# Fitting an antibody Fv to Maeo_1037

The target is UPF0179 protein Maeo_1037 from Methanococcus aeolicus: MDKRITLIGSKIAKTGNEFIYCGVLEECSECRFKKICHDGLIVGKRYRIVSVRSAKHPCIAYGDGVKVIEVEPSNNFTILIESKKALEGLTLSHSDIQCNNILCKYYNLCHSEGMPEKYKIMELHEKIKCPKGNSLIKATVSTIN

The starting antibody Fv is: VH: QVQLQESGPGLVKPSQTLSLTCTVSGYSISEGYYWHWIRQHPGKGLEWIGYIYHTGSTDYNPSLKSLVTISADTSKNQFSLKLSSVTAADTAVYYCARVDWYSGYGDYFDYWGQGTTVTVSS VL: DIQMTQSPSSVSASVGDRVTITCKASQGISSWVAWYQQKPGKAPEPLIYYASTLESGVPSRFSGSGSGTDFTLTISSLQPEDFATYYCQQANDFPWTFGQGTKLEIK

The two are predicted to dock like this:
Amino acid sequence: MDKRITLIGSKIAKTGNEFIYCGVLEECSECRFKKICHDGLIVGKRYRIVSVRSAKHPCIAYGDGVKVIEVEPSNNFTILIESKKALEGLTLSHSDIQCNNILCKYYNLCHSEGMPEKYKIMELHEKIKCPKGNSLIKATVSTIN
Amino acid sequence: QVQLQESGPGLVKPSQTLSLTCTVSGYSISEGYYWHWIRQHPGKGLEWIGYIYHTGSTDYNPSLKSLVTISADTSKNQFSLKLSSVTAADTAVYYCARVDWYSGYGDYFDYWGQGTTVTVSS
Amino acid sequence: DIQMTQSPSSVSASVGDRVTITCKASQGISSWVAWYQQKPGKAPEPLIYYASTLESGVPSRFSGSGSGTDFTLTISSLQPEDFATYYCQQANDFPWTFGQGTKLEIK
Repeated sequence: MDKRITLIGSKIAKTGNEFIYCGVLEECSECRFKKICHDGLIVGKRYRIVSVRSAKHPCIAYGDGVKVIEVEPSNNFTILIESKKALEGLTLSHSDIQCNNILCKYYNLCHSEGMPEKYKIMELHEKIKCPKGNSLIKATVSTIN
Repeated sequence: QVQLQESGPGLVKPSQTLSLTCTVSGYSISEGYYWHWIRQHPGKGLEWIGYIYHTGSTDYNPSLKSLVTISADTSKNQFSLKLSSVTAADTAVYYCARVDWYSGYGDYFDYWGQGTTVTVSS
Repeated sequence: DIQMTQSPSSVSASVGDRVTITCKASQGISSWVAWYQQKPGKAPEPLIYYASTLESGVPSRFSGSGSGTDFTLTISSLQPEDFATYYCQQANDFPWTFGQGTKLEIK
């Protein structure tokens, strides 16, 4: 297992939550926690919080402070893909669904941030009823790295 | 090299306030790290009391919270413990110690003072 | 509060012996455990942190293992200087708590 220790905003520091590591913020360049916050994390990679320590620390980037967490890489995602492209075991190049409806209940499944350019379909689930009429199927995918 | 040294009275009467000071050398407490107090009871082992962060933020053992104050005097490079309304149960060796969160995965006390014995007795 | 329970409370052993000390947490604490050695009249000194990482300068005969609730400190071949009291400490939640100690004595 490739566990890492980092810090994250106290409001989102819950076991089971996932996030995408986006790199060192400009505000963090002089921070004394910079090493513990950022070392060993890969920009663009998704991580799952597997433990949270209760102590809260001040942070310029998070107004309610941060907590120390343990994370593991999360290589599997649930997304929506076009049903015509959906075969288990197939490797696809990632492309966003052409839809800007941010109020859609499926928005986050259609616009998964931090996806690599290619992924492998591990499992197909139910089709969904897209409000715009797109033929979409829910799938579990795995990053290829 | 960082060194910590406890000072204060060795004998305190019941109901009085125990006051201890930790003098830090080799590092300015205003610039980093977490500064803790721990005590060791005869026959009962170690008990964490609380800490002060270099920005002034504190946290205390809930069992002592109403009785404990930890403060810092950055001009003297010292941090202090006050424990009010002491009883014989507060007789212990008192240690000050440092926690270094900046250097990695350390959630442990990397430097300790030598300890000072406090006896609460009439 | 998270209770840390050490066993045994004492052990008699000879130079060259392998000794195992265990520490059990009252709830899951991941790997947030440190181990300390304390000699009479002195402050505790750190040996191991994050369950299994050796502190700088600590001999390789010391090792730590465990995750969740069950943790172990092992001394693979005792030396004369290893006769001391050993403590575990959890750092998962405040208040940080210690085990009651294990006294290692010469046989």

The site consists mostly of loops and strands. Heavy-chain aromatic residues meet target Arg32, Phe33, His57 and Pro58, while the light chain covers target Ile5, Val68, Glu70 and the stretch from Arg53 to Ala55. Numbering runs sequentially along each chain and follows no antibody convention.

Every structure and binding verdict here is a computed prediction, with no measurement behind it. Each variant is built on and compared with the incumbent, the best design so far.

## 1. Heavy-chain Tyr51Ser and Val99Ile, light-chain Thr53Asp

The original residues sit in CDR-H2, CDR-H3 and CDR-L2, respectively, and none touches the target consistently. The predicted effect is strongly unfavorable for binding, so the starting design stays.

The variant cannot be placed reliably on the target, leaving no contacts to explain the decline.

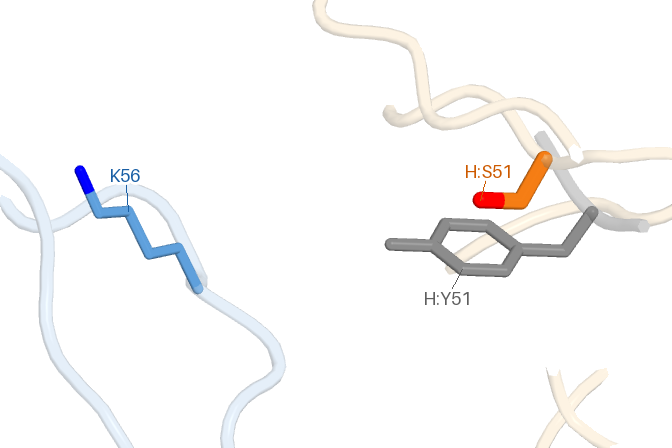
Heavy-chain Tyr51Ser is shown with target Lys56, with the old side chain in gray, the new one in orange and the target in blue. Throughout, dashed lines are the polar contacts of just the one model drawn; the text counts only contacts that most of the models share.

## 2. Heavy-chain Tyr51Ser, light-chain Ala91Asp

Heavy-chain Tyr51 has no stable target partner, and light-chain Ala91, in CDR-L3, only grazes target Arg53. The prediction is that this pair may make the antibody a more potent binder than the incumbent, and both replacements carry forward.

Asp91 forms a salt bridge and a backbone hydrogen bond with target Arg53, while Ser51 stays out of contact. Heavy-chain Trp101 also gains packing against target Leu7 and Val68. Charge pairing is a plausible source of the gain, although this variant cannot separate the two replacements.

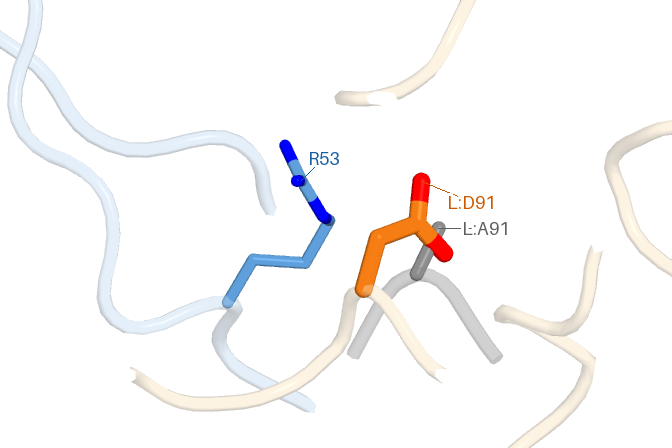
Light-chain Ala91Asp is shown with target Arg53.

## 3. Light-chain Trp32Asp and Asp91Ala

Trp32, in CDR-L1, lies against target Ile5, Arg53 and Val68, and Asp91 holds the salt bridge to that arginine. In predicted binding, the advantage goes to the incumbent by a wide margin.

No dependable bound structure emerges. Putting a small charged group in place of a broad ring probably suits the hydrophobic patch poorly, but removing the salt bridge may contribute too.

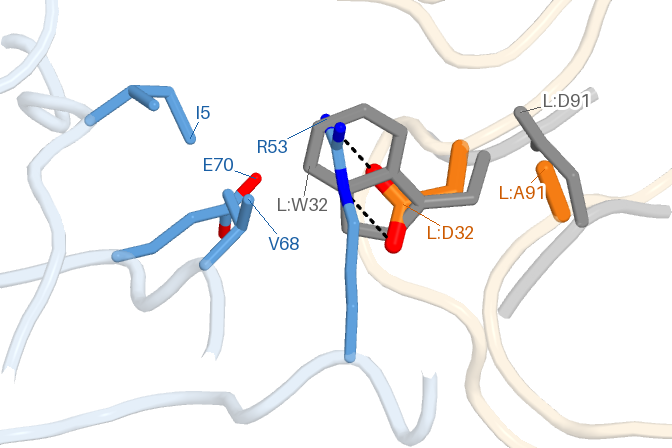
Light-chain Trp32Asp and Asp91Ala are shown with target Ile5, Arg53, Val68 and Glu70.

## 4. Heavy-chain His54Tyr and Tyr102Glu, light-chain Asp91Ala

His54, in CDR-H2, makes no lasting contact; Tyr102, in CDR-H3, rests on target Arg32 and Phe33; and Asp91 pairs with target Arg53. In silico, the variant's affinity declines slightly relative to the incumbent, which stays.

Tyr54 now lies against target Arg32, which also gains hydrogen bonds with heavy-chain Ser30, Gly32 and Tyr33. Glu102 only brushes target Lys35 and Ile36. Ala91 keeps the backbone hydrogen bond but cannot form a salt bridge, a loss that may outweigh those gains.

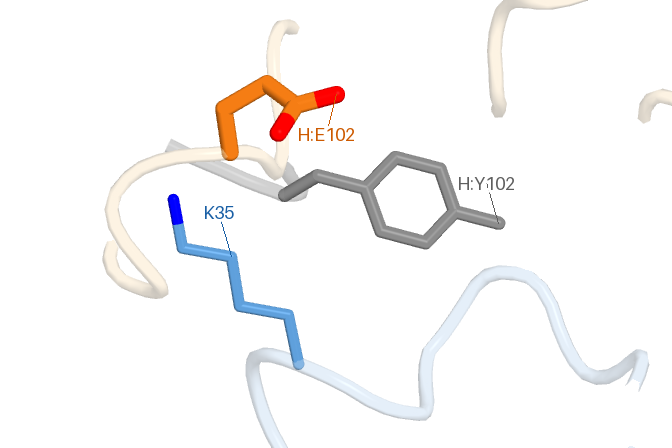
Heavy-chain Tyr102Glu is shown with target Lys35, with the old binder overlaid on the new pose.

## 5. Heavy-chain Thr55Tyr and Tyr102Glu

Thr55, in CDR-H2, has no regular partner, whereas Tyr102 contacts target Arg32 and Phe33. The computed effect is about neutral for binding, and the incumbent remains.

Tyr55 scarcely reaches target Arg32, and Glu102 holds no contact. The hydrogen bonds around Arg32 appear again, suggesting that replacing Tyr102 lets CDR-H1 settle against it. Light-chain Asp91 loses its salt bridge, perhaps offsetting that benefit.

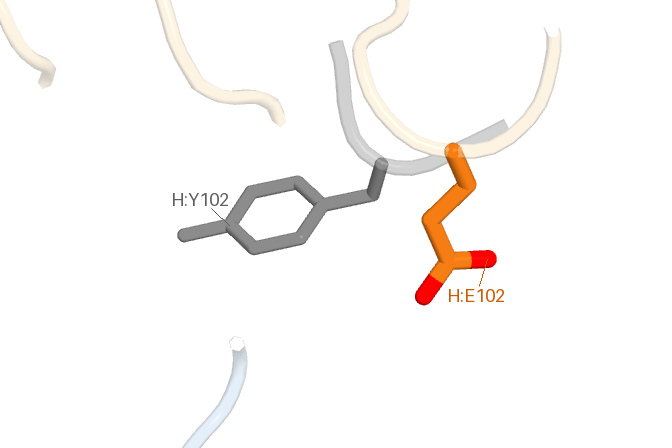
Heavy-chain Tyr102Glu is shown with the old binder overlaid on the new pose.

## 6. Heavy-chain His54Tyr and Tyr102Glu

His54 lacks a steady contact, and Tyr102 leans on target Arg32 and Phe33. As modelled, the pair may render the antibody slightly more potent at binding than the incumbent, and both replacements are kept.

Tyr54 packs against target Arg32, the CDR-H1 hydrogen bonds form, and Glu102 skims target Lys35. An aromatic ring is a good partner for arginine's flat, charged end, which may explain part of the gain. This design differs from variant 4 only in retaining light-chain Asp91, so aspartate appears preferable to alanine in this background.

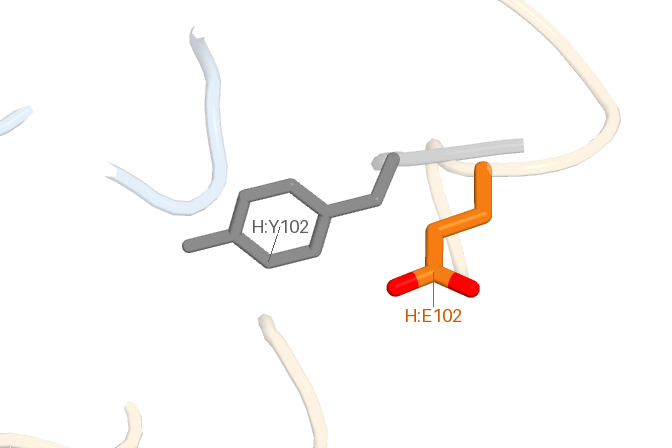
Heavy-chain Tyr102Glu is shown with the previous binder superimposed on the new pose.

## 7. Heavy-chain Thr55Tyr, light-chain Asp91Ala

Thr55 does not engage the target, while Asp91 holds target Arg53 through both backbone and side chain. The predicted binding comparison favors the incumbent.

Tyr55 makes only glancing contact with target Glu30 and Arg32. Ala91 retains the backbone hydrogen bond to target Arg53, and heavy-chain Gly106 adds another. The salt bridge is gone, however, as is the hydrogen bond from light-chain Ser30 to target Glu70, and these losses may account for the decline.

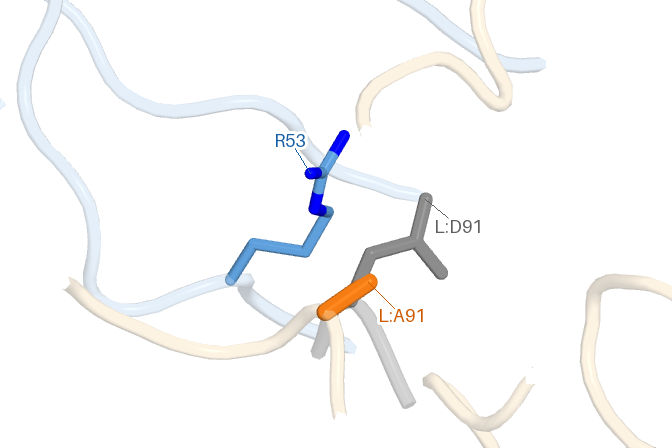
Light-chain Asp91Ala is shown with target Arg53.

## 8. Heavy-chain Tyr53Met and Ser57Met, light-chain Tyr50Val

In CDR-H2, Tyr53 rests on target Phe33 and Pro58, and Ser57 has no stable partner. Tyr50, in CDR-L2, packs against target Ile5 and Glu70 and hydrogen-bonds to the latter. Computed affinity falls relative to the incumbent, so nothing carries forward.

Met53 preserves its predecessor's contacts and Met57 reaches target Pro58, but Val50 loses touch with the target. Light-chain Ser30 and Trp32 also lose contacts in the same patch. Removing Tyr50 is therefore the likeliest cause, though it is not tested alone.

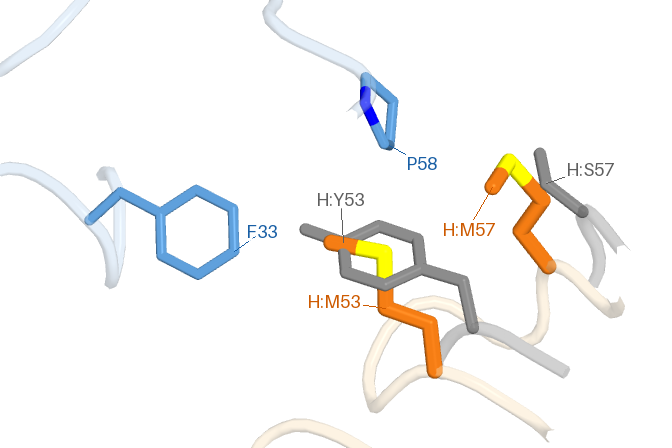
Heavy-chain Tyr53Met and Ser57Met are shown with target Phe33 and Pro58.

## 9. Heavy-chain Thr55Tyr, light-chain Asp91Ala and Phe94Tyr

Thr55 makes no lasting contact, Asp91 pairs with target Arg53, and Phe94, in CDR-L3, hydrogen-bonds through its backbone to target Ser54. The predicted effect is favorable for binding, and all three replacements enter the incumbent.

Tyr94 packs against target Ala55, while Tyr55 finds no steady partner. Target Arg53 loses its salt bridges to light-chain Asp91 and heavy-chain Asp107, but bonds to the backbones of light-chain Ala91 and heavy-chain Gly106. Only Phe94Tyr distinguishes this design from variant 7, so it earns the credit in this background. Either the packing or the added polarity could be responsible.

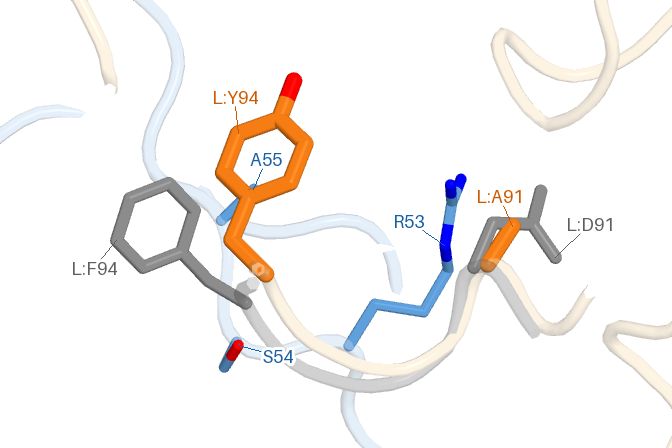
Light-chain Phe94Tyr and Asp91Ala are shown with target Arg53, Ser54 and Ala55.

## 10. Heavy-chain Tyr55Thr, light-chain Ala91Ser

Tyr55 has no consistent contact, and Ala91 bonds to target Arg53 through its backbone. The pair is expected to leave the antibody about as potent a binder as the incumbent, and it is not adopted.

Thr55 is likewise unengaged, and Ser91 makes the same hydrogen bond. A backbone interaction can presumably accommodate either small side chain.

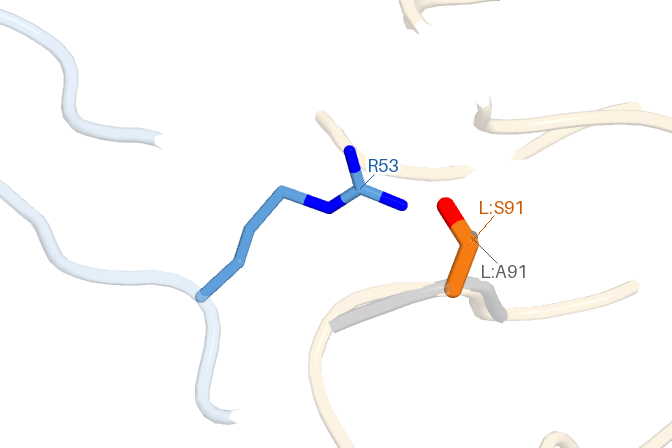
Light-chain Ala91Ser is shown with target Arg53.

## 11. Heavy-chain Tyr55Thr and Gly106Ser

Tyr55 lacks a target partner, while the backbone of Gly106, in CDR-H3, hydrogen-bonds to target Arg53. In modelled binding, the incumbent holds a large advantage.

Ser106 loses that bond and hardly reaches the arginine. Heavy-chain Tyr54 also comes away from target Arg32, and heavy-chain Trp101 from target Phe33. Since Tyr55Thr is tolerated in variant 10, suspicion falls on Gly106Ser. Glycine may allow a loop shape or close approach that serine cannot.

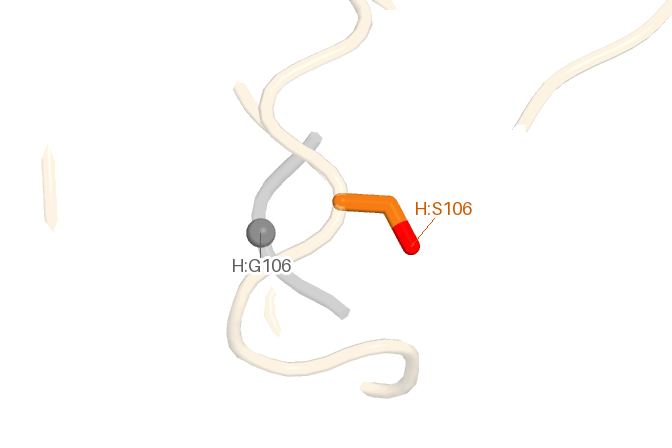
Heavy-chain Gly106Ser is shown in close-up.

## 12. Heavy-chain Tyr55Ser

This replacement removes a CDR-H2 ring that makes no persistent target contact. In silico, affinity is on par with that of the incumbent, which is retained.

Ser55 also has no partner, although heavy-chain Trp101 regains contact with target Leu7. Side-chain size at position 55 seems to matter little here.

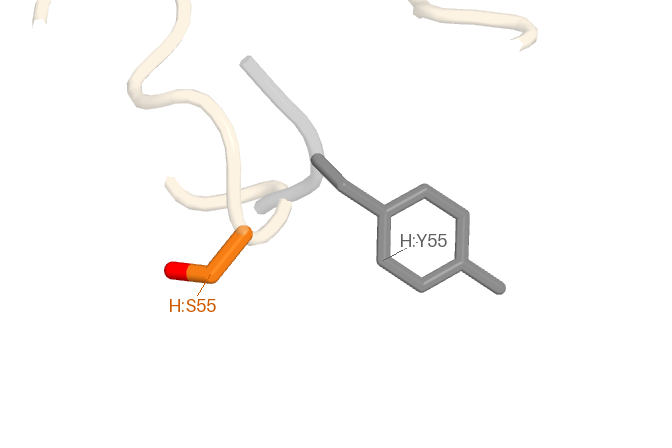
Heavy-chain Tyr55Ser is shown in close-up.

## 13. Heavy-chain Ile29Phe

Ile29 sits in CDR-H1 without steadily touching the target. The computed effect is strongly unfavorable for binding, and the incumbent stands.

Phe29 makes no steady contact either, yet the interface shifts. Heavy-chain Tyr105 loses its backbone bond to target Arg53, and light-chain Ser30 and Trp32 let go of target Glu70. Gains elsewhere, including a restored salt bridge from heavy-chain Asp107 to target Arg53, do not compensate. The bulkier ring may disturb the packing that supports CDR-H1, with effects that spread across the site.

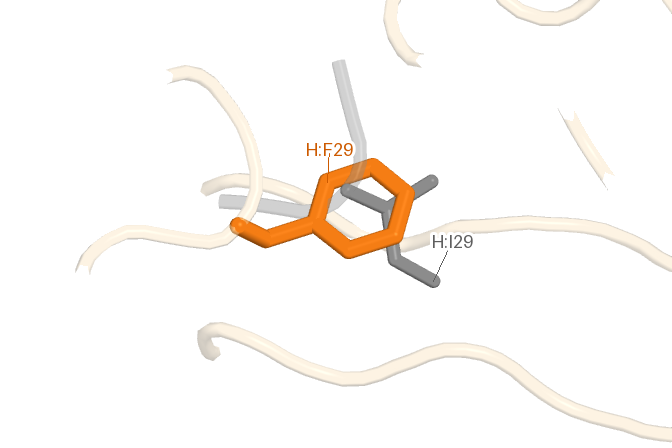
Heavy-chain Ile29Phe is shown in close-up.

## 14. Light-chain Tyr94Ser

Tyr94 rests against target Ala55. By prediction, the replacement may leave the antibody about equally potent at binding, so the incumbent stays.

Ser94 gives up that packing and merely grazes target Ser54, which suggests the ring is dispensable. Tyrosine and serine share a hydroxyl that phenylalanine lacks, so polarity may be what counts, although the contacts do not establish this.

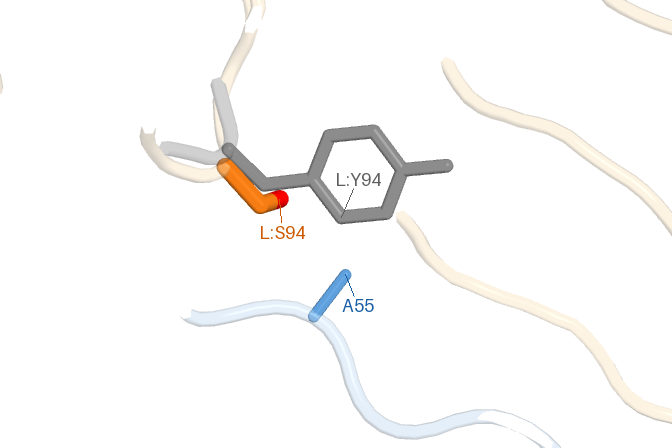
Light-chain Tyr94Ser is shown with target Ala55.

## The resulting design

The best design overall is variant 9: VH: QVQLQESGPGLVKPSQTLSLTCTVSGYSISEGYYWHWIRQHPGKGLEWIGSIYYYGSTDYNPSLKSLVTISADTSKNQFSLKLSSVTAADTAVYYCARVDWESGYGDYFDYWGQGTTVTVSS VL: DIQMTQSPSSVSASVGDRVTITCKASQGISSWVAWYQQKPGKAPEPLIYYASTLESGVPSRFSGSGSGTDFTLTISSLQPEDFATYYCQQANDYPWTFGQGTKLEIK

It carries heavy-chain Tyr51Ser, His54Tyr, Thr55Tyr and Tyr102Glu with light-chain Phe94Tyr, and light-chain position 91 is alanine again. It is predicted to bind far better than the starting design, with moderate confidence in the modelled interface.

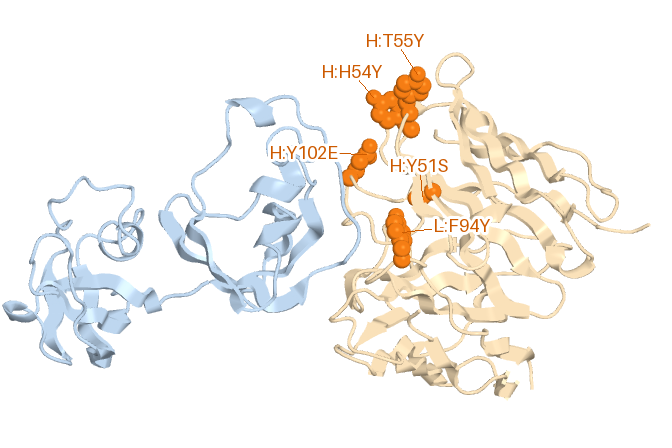
The final complex is shown with the target in pale blue, the binder in pale orange and the side chains that differ from the start as orange spheres.

## What this target wants from a binder

The predictions favor aromatic side chains across the site. Heavy-chain Trp101 covers target Phe33, Ile36, His57 and Val68, while light-chain Trp32 and Tyr50 cover target Ile5 and Glu70. Target Arg32 is well served by heavy-chain Tyr33, Tyr54 and the CDR-H1 backbone, an arrangement seen with glutamate at heavy-chain position 102.

They also favor backbone hydrogen bonds to target Arg53 from heavy-chain Tyr105 and Gly106 and light-chain position 91. Aspartate at 91 helps in one background, but the best design does without its salt bridge. Light-chain position 94 appears to prefer tyrosine or serine to phenylalanine, and heavy-chain position 55 is permissive.

The predictions argue against shrinking light-chain Trp32 or Tyr50 and against adding a side chain at heavy-chain Gly106, though each warning comes from combined replacements. They also disfavor phenylalanine in place of heavy-chain Ile29, a residue that matters even without steady contact with the target.